Our target is a bacterial SPW repeat-containing integral membrane domain-containing protein.

Target sequence: MDQPISRRQHAIPEFTMIPSIAAAPAAFGFTHDKTASTLCYVLSGTALLSALFTRAEWGAVKVIPYKTHLALDAVSGLTALAAPWLFGFAKNTRARNAFLAMGAIASIVTALSRPEEMPKYRTR

Starting nanobody, numbered sequentially along the chain, as is the target: QVQLQESGGGLVQAGGSLRLSCAVSGITSSIGAEYWYRQAPGKQRELVAIIIPGVYPFYADSAKGRFTISRDNTKNTVYLQMDNLKPEDTAVYYCNAVTIRHDYWGQGTQVTVSS

This is the structural model for those sequences.
């Protein structure tokens, strides 16, 4: 599969999605749904920590391999897609649609992201 | 056709300041992240600073406290303010603008810091 999104380009969706996920309960009107709202805040917070600790140009503390960061993004995206049914808010149309949209975008961006480590951290 | 033009380089004494500009033409919007790199003779190109809209700028350790990256969205121009310059800052400085689909580079501007 062609993976056109470079590590430097990946910063764009990463830092766009983090605040967007945290804002989703207010923006989509499901703040009253504590399960869906809390999950948004958890997903956003863990994504932020993952991004700040990744071995990428835009990482503040370069500890986590970039490939590991992409795996965490994939898990987050798939979790968001399944969350309405796993956590019992599928009948909340606003929350469900928000999670499906965010999960689809995250999963697609991750699938299109090239899993190349920074040259400094390549083992071979 | 998108083009990046760096300017503002030149010769400066140690302790002096320069302000580099990177003007983006041929695109109306949506540069998602902008990077400044530098390359000294005989060395690998190294990251200096990053600006992402709505996010705090990131700086390499060598630049922290001395360099400031900023953006003027009305002019589609990114600035690198370089203060307290040292001879070690001598390099060709490159502007890199990325979008999800494209990666654009400028031609570079020479910065020379004399002792």
């Amino acid at each position: 599969m062609d993976q056109p999104i470079s590590r430097r380009q990946h910063a764009i969706p990463e830092f766009t999605m983090i605040p967007s996920i945290a804002a989703a309960p207010a923006a989509f009107g499901f703040t009253h749904d504590k399960t869906a709202s809390t999950l948004c805040y958890v997903l956003s917070g863990t994504a932020l920590l993952s991004a700040l600790f990744t071995r990428a140009e835009w990482g503040a503390v370069k500890v986590i391999p970039y490939k590991t960061h992409l795996a965490l993004d994939a898990v987050s995206g798939l979790t968001a897609l399944a969350a309405p049914w796993l956590f019992g808010f599928a009948k909340n149309t606003r929350a469900r649609n928000a999670f499906l949209a965010m999960g689809a975008i995250a999963s697609i961006v991750t699938a299109l992201s090239r899993p190349e480590e920074m040259p400094k951290y390549r083992t071979r | 056709q998108v083009q990046l033009q760096e300017s503002g380089g030149g010769l400066v004494q140690a302790g002096g300041s320069l302000r580099l500009s990177c003007a983006v033409s041929g695109i109306t919007s949506s540069i998602g992240a902008e990077y400044w790199y530098r390359q000294a003779p005989g060395k690998q190109r190294e990251l200096v600073a990053i600006i992402i809209p709505g996010v705090y700028p990131f700086y390499a350790d060598s630049a922290k406290g001395r360099f400031t990256i900023s953006r003027d969205n009305t002019k589609n121009t990114v600035y690198l303010q370089m203060d307290n310059l040292k001879p070690e800052d001598t390099a060709v400085y490159y502007c890199n603008a990325v979008t999800i689909r494209h990666d654009y580079w400028g031609q570079g501007t020479q910065v020379t810091v004399s002792s």

Every structure and outcome here is a structure prediction model's reading of the interface, and none is a laboratory measurement.

We begin with tryptophan in place of both Tyr35, in the binder's CDR1, and Ile50, in CDR2. Tyr35 hydrogen-bonds to the backbone of the target's Arg8 and rests against Arg8 and Glu57, while Ile50 meets the target's Glu57 and Trp58. Our model suggests that this pair greatly hinders recognition of the target. No reliable binding arrangement emerges, perhaps because the larger rings crowd the site, and the starting design remains the running best.

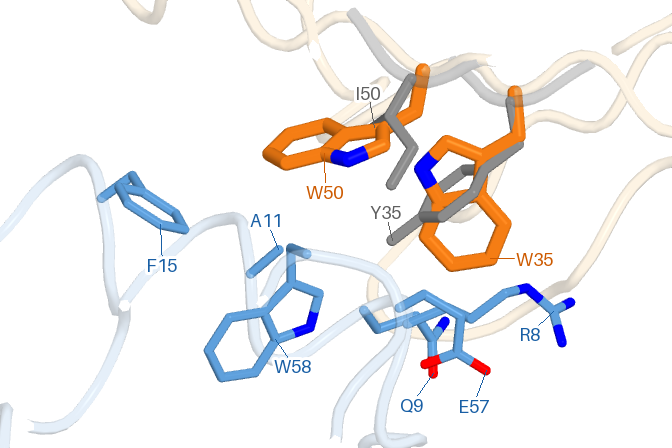
Tryptophan in place of Tyr35 and Ile50, laid onto the earlier pose, with old side chains gray, new ones orange, and target residues, including Arg8, Glu57 and Trp58, blue. Each close-up shows one of several predicted models, with close polar atoms joined by dashes; some don't hold up in repeat predictions, and the text doesn't count them.

Now take tryptophan in place of Tyr35 alone, at that same contact with the target's Arg8 and Glu57. The predicted effect on affinity is strongly detrimental. The model cannot settle on a complex, so this mutation does harm by itself. Tryptophan is bulkier and lacks tyrosine's hydroxyl, and either difference could matter.

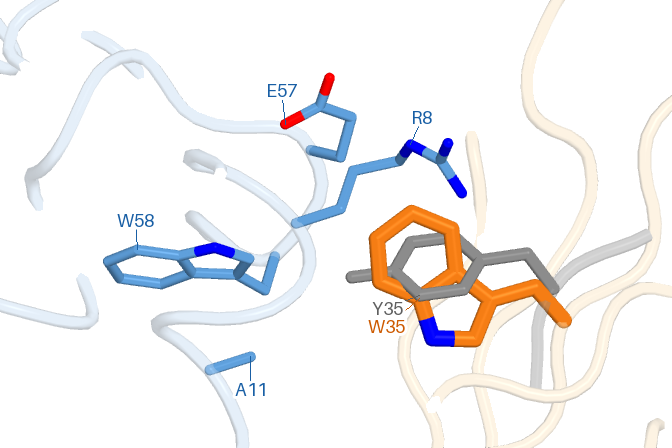
Tryptophan in place of Tyr35, near target Arg8, Ala11, Glu57 and Trp58.

The next mutant has alanine in place of Ile50, which lies against the target's Glu57 and Trp58. Grafting it onto the running best is predicted to loosen its grip severely. The binder's placement becomes uncertain. A methyl group probably cannot fill the space that isoleucine occupies beside the target's tryptophan.

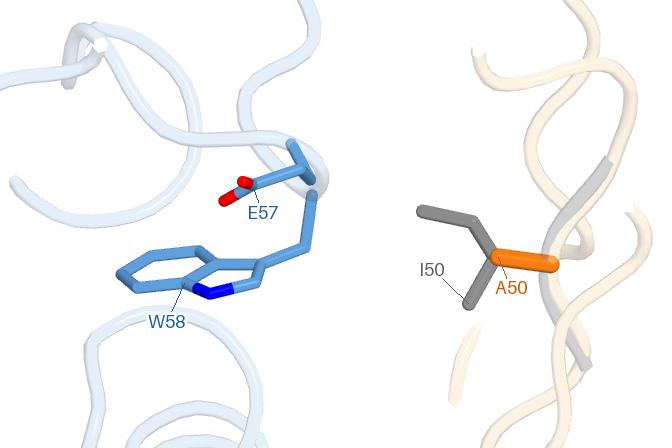
Alanine in place of Ile50, overlaid on the earlier pose beside target Glu57 and Trp58.

Here the binder takes lysine in place of Phe58, in CDR2, and phenylalanine in place of Ile100, in CDR3. Phe58 only grazes the target's Phe15 and Trp58. Ile100 contacts the target's Ile5 and Pro13, and its backbone hydrogen-bonds to Gln9. What follows for modelled binding is impairment. With no dependable structure to inspect, we cannot divide the blame between the mutations.

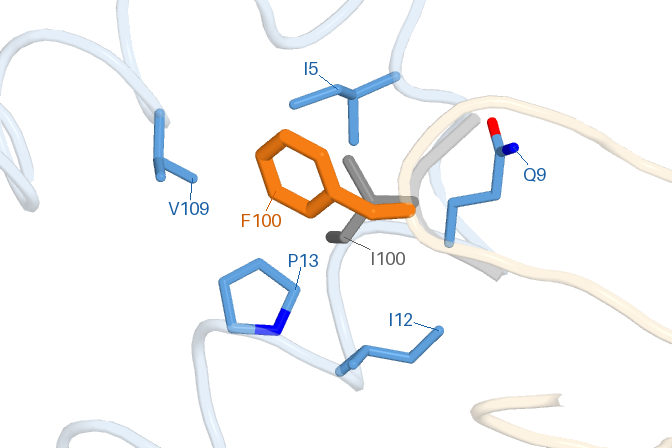
Phenylalanine in place of Ile100, near target Ile5, Gln9, Ile12 and Pro13.

Staying in CDR3, we put glutamine in place of Val98, which sits against the target's Gln9. Our model suggests that this sharply hinders recognition. It finds no convincing way to seat the binder, and we might infer that a flexible polar amide is a poor substitute for hydrocarbon here.

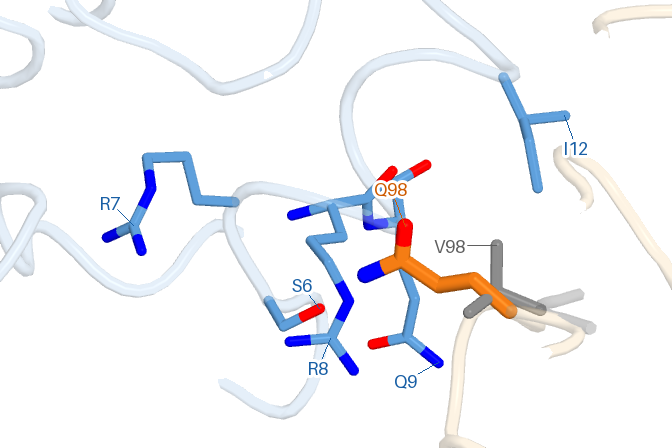
Glutamine in place of Val98, laid onto the earlier pose near target Arg8, Gln9 and Ile12.

Back in CDR1, consider arginine in place of Tyr35, the ring that touches the target's Arg8 and Glu57. The expected effect on affinity is heavily detrimental. The complex is left undefined. Arginine could in principle pair with that glutamate, but it also removes the ring and brings positive charge close to the target's own arginine.

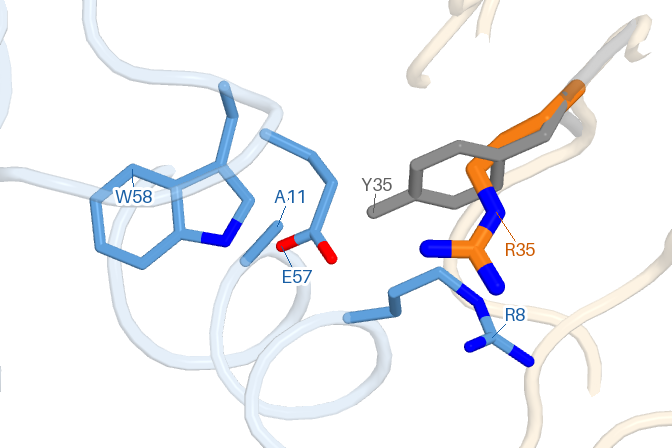
Arginine in place of Tyr35, overlaid on the earlier pose beside target Arg8 and Glu57.

What about the opposite charge, glutamate in place of Tyr35, facing the same target residues? Grafted onto the running best, it greatly loosens the predicted grip. Again there is no trustworthy arrangement. Since both charges and a larger ring all fare badly, the site probably depends on tyrosine's particular shape and hydrogen bond. We still hold the starting design.

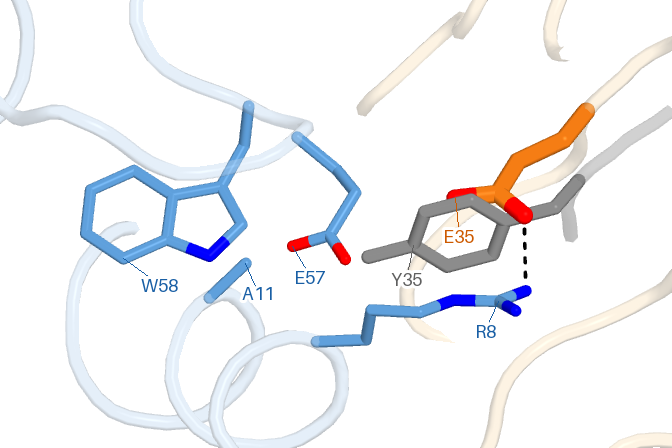
Glutamate in place of Tyr35, near target Arg8, Ala11, Glu57 and Trp58.

Next the binder is changed by lysine in place of Pro57, a CDR2 residue with no consistent target contact. What follows for predicted binding is a large enhancement, and this mutant becomes the running best. The lysine makes no lasting contact either, but its neighbours gain some. The binder's Ile52 now reaches the target's Ala11, and the binder's Tyr56 leans on the target's Phe15 and hydrogen-bonds to the backbone of Trp58. Proline restricts the backbone, so replacing it may let the loop settle more closely against the target.

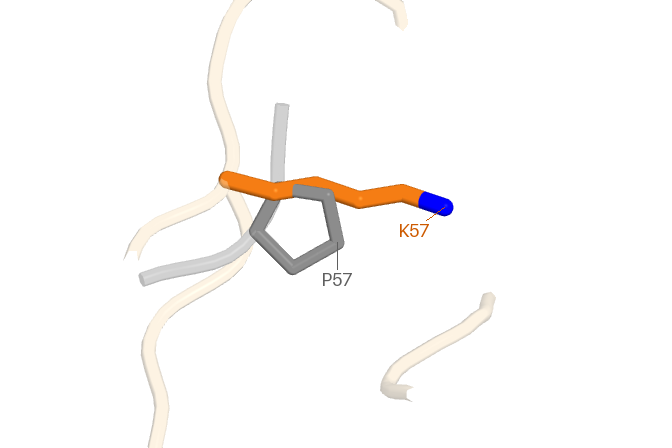
Lysine in place of Pro57, with no target residue near enough to be drawn.

Carrying Lys57 forward, we try leucine in place of Ala33, in CDR1, with valine in place of Ile52, in CDR2. Ala33 touches the target's Ile12, and Ile52 touches its Ala11 and Phe15. Our model suggests that these mutations badly hinder recognition. It offers no firm placement. Leucine may crowd this nonpolar patch, or valine may leave a gap, but neither is tested alone.

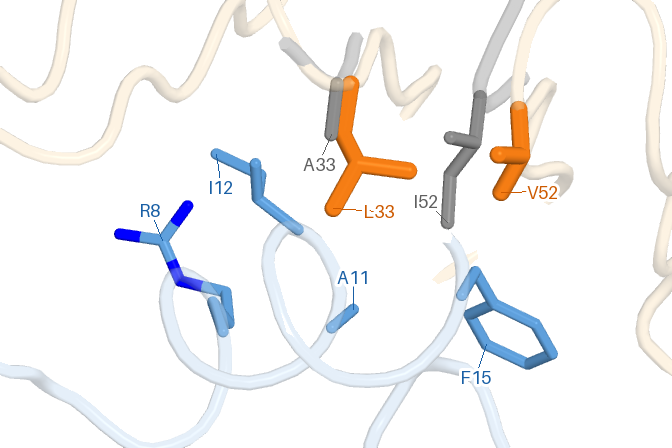
Leucine in place of Ala33 and valine in place of Ile52, near target Ala11, Ile12 and Phe15.

Another mutant combines arginine in place of Ile52 with asparagine in place of Phe58. In the running best, the isoleucine covers the target's Ala11 and Phe15, and the phenylalanine lies against its Ala60. The computed effect on affinity is strongly detrimental. No clear complex forms in the prediction, plausibly because charged and polar groups now face nonpolar side chains.

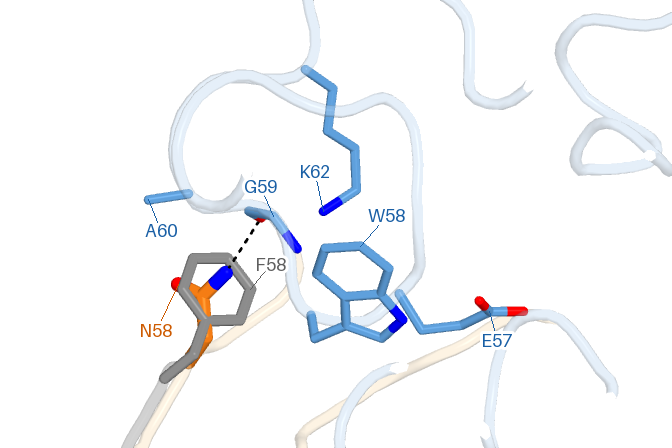
Asparagine in place of Phe58, near target Trp58, Gly59 and Ala60.

We return to arginine in place of Tyr35, this time with Lys57 present. The tyrosine still rests on the target's Arg8 and bonds to its backbone. Adding this mutation to the running best is predicted to weaken its grip drastically. The model again cannot place the binder with any assurance, so the gain in CDR2 apparently does not make Tyr35 dispensable.

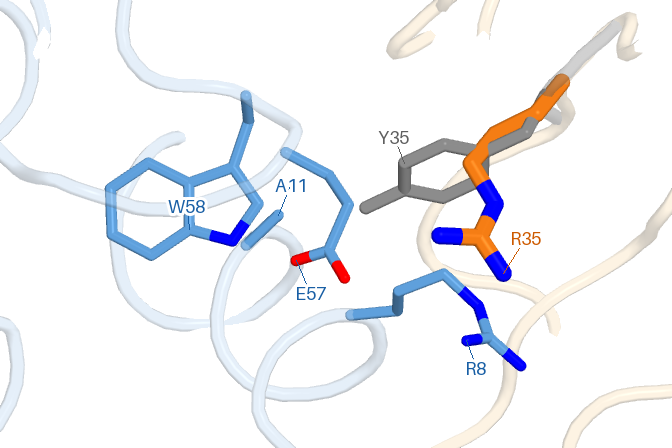
Arginine in place of Tyr35, superimposed on the earlier pose near target Arg8, Ala11 and Glu57.

Now the binder receives tyrosine in place of Ile100, the CDR3 residue that contacts the target's Ile5 and Pro13 and bonds through its backbone to Gln9. What follows for computed binding is severe impairment. The geometry is unresolved, but a long aromatic side chain may simply not fit. That would agree with the earlier mutant carrying phenylalanine here.

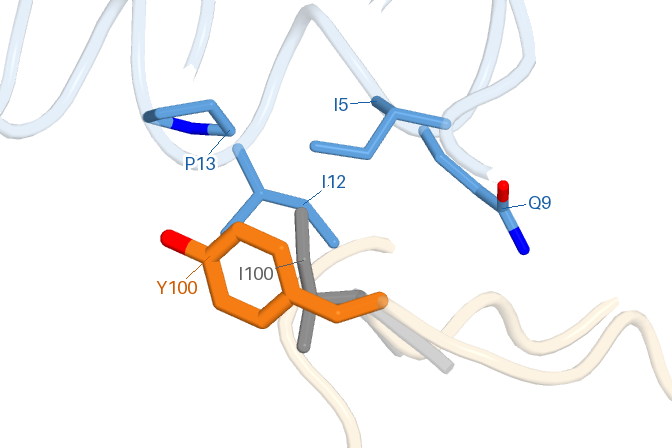
Tyrosine in place of Ile100, near target Ile5, Gln9, Ile12 and Pro13.

Further along CDR3, we have serine in place of Arg101 and tyrosine in place of Asp103. Arg101 just brushes the target's Gln9, whereas Asp103 forms a salt bridge with its Arg8. Our model suggests that the pair seriously hinders recognition. It yields no credible arrangement. Losing the salt bridge is the likelier cause, although this mutant does not isolate it.

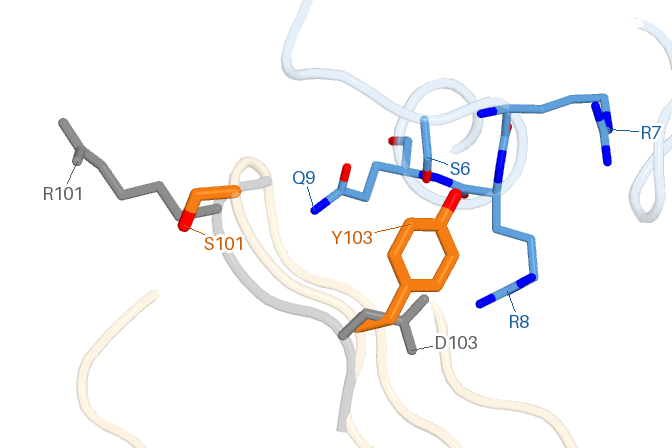
Serine in place of Arg101 and tyrosine in place of Asp103, laid onto the earlier pose near target Arg8 and Gln9.

Then comes asparagine in place of Pro53, a CDR2 residue that keeps no regular contact with the target. The predicted effect on affinity is beneficial, and Asn53 joins Lys57 in the running best. The asparagine hydrogen-bonds to the target's Thr16, which probably explains some of the gain, since proline has no polar side chain to offer. Nearby contacts shift too. The binder's Phe58 picks up the target's Phe15, Leu52 and Trp58. Meanwhile its Val55 leaves the target's Phe15, and its Tyr56 gives up both packing and hydrogen bonding with the target's Trp58.

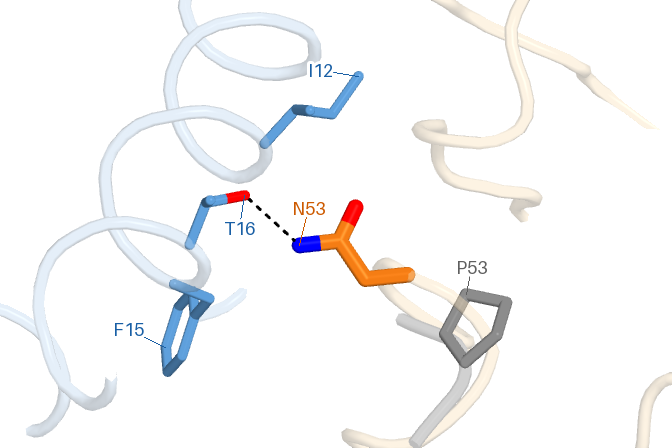
Asparagine in place of Pro53, near target Ile12, Phe15 and Thr16.

The next mutant has leucine in place of Val98 and valine in place of Ile100. Val98 touches the target's Gln9, while Ile100 bonds to that glutamine through its backbone and meets the target's Ile5 and Pro13. Grafting both onto the running best improves its modelled grip, and we carry both forward.

Leu98 reaches the target's Arg8 as well as Gln9. Val100 keeps the backbone bond and the Pro13 contact, exchanging the target's Ile5 for Ile12. In CDR2, Tyr56 gains the target's Leu52 and recovers its bond to the Trp58 backbone, while Phe58 trades its recent contacts for the target's Gly59. Redistributing aliphatic bulk seems to suit this helical surface, though the credit belongs to the pair.

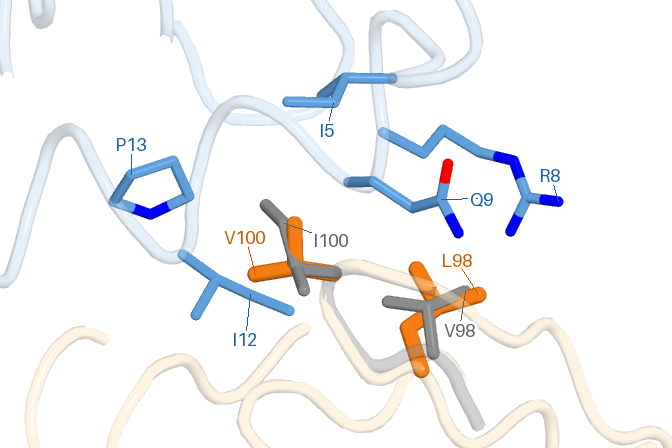
Leucine in place of Val98 and valine in place of Ile100, near target Arg8, Gln9, Ile12 and Pro13.

Suppose the binder now takes phenylalanine in place of Asn96 and asparagine in place of Asp103. Both CDR3 residues hold the target's Arg8, Asn96 by a hydrogen bond and Asp103 by a salt bridge. What follows for predicted binding is major impairment. The model loses any definite placement, probably because that arginine is deprived of a polar partner and a countercharge together.

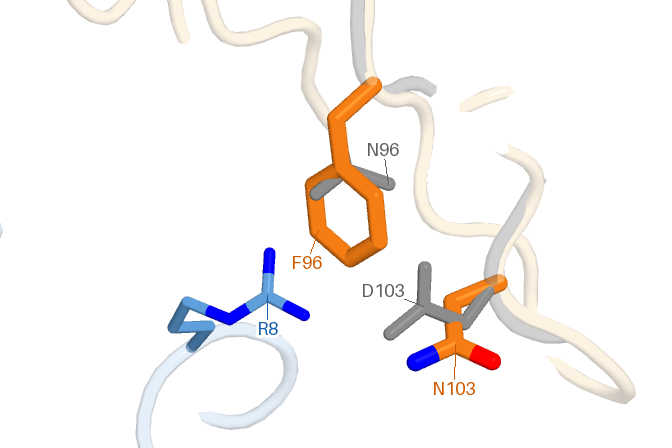
Phenylalanine in place of Asn96 and asparagine in place of Asp103, overlaid on the earlier pose beside target Arg8.

In CDR2, we turn to histidine in place of Phe58, which now rests against the target's Gly59. Our model suggests that this leaves recognition about the same, so the running best keeps phenylalanine. The histidine hydrogen-bonds to the backbone of the target's Gly59 and touches Ala60, but the binder's Val100 loses its backbone bond to the target's Gln9. Gain and loss may roughly cancel.

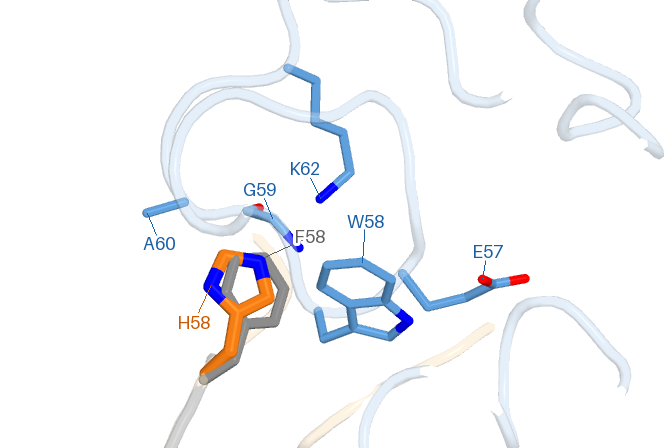
Histidine in place of Phe58, near target Trp58, Gly59 and Ala60.

The best design overall therefore carries Asn53, Lys57, Leu98 and Val100. It is predicted to bind far better than the starting nanobody, and the model is confident of its interface.

Its sequence: QVQLQESGGGLVQAGGSLRLSCAVSGITSSIGAEYWYRQAPGKQRELVAIIINGVYKFYADSAKGRFTISRDNTKNTVYLQMDNLKPEDTAVYYCNALTVRHDYWGQGTQVTVSS

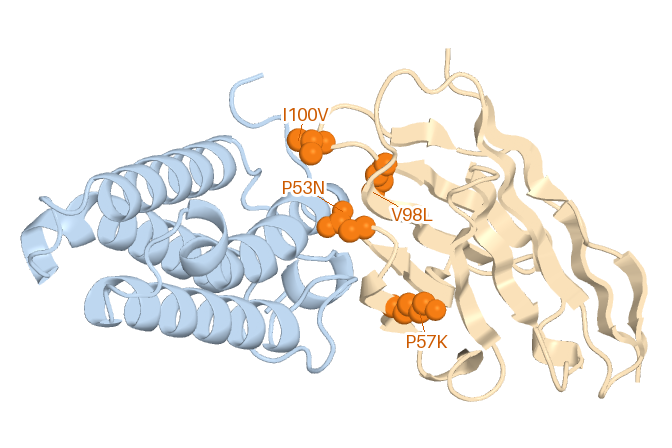
The whole final complex, with the target pale blue, the binder pale orange, and side chains that differ from the start as orange spheres.

So what does this target want? The predictions favor a binder that surrounds the target's Arg8, with Tyr35 bonding to its backbone, Asn96 as a polar partner and Asp103 as a countercharge. The evidence for Tyr35 is direct, while the other two change only in paired mutations. Beside the target's Gln9, Ile12 and Pro13, the favored CDR3 hydrogen-bonds through its backbone and has aliphatic side chains at 98 and 100, with leucine and valine the best combination tried.

In CDR2, the predictions favor Ile50 against the target's Glu57 and Trp58, and the best design has Ile52 and Tyr56 covering the target's Phe15 and Trp58. They prefer asparagine at binder position 53, within reach of the target's Thr16, and lysine at 57, apparently for its effect on the loop, over the original prolines. Binder position 58 accepts phenylalanine or histidine. What they disfavor in the binder is charge or extra bulk at 35, a tiny side chain at 50, a polar amide at 98, an aromatic ring at 100, and combinations that remove the negative charge facing the target's Arg8.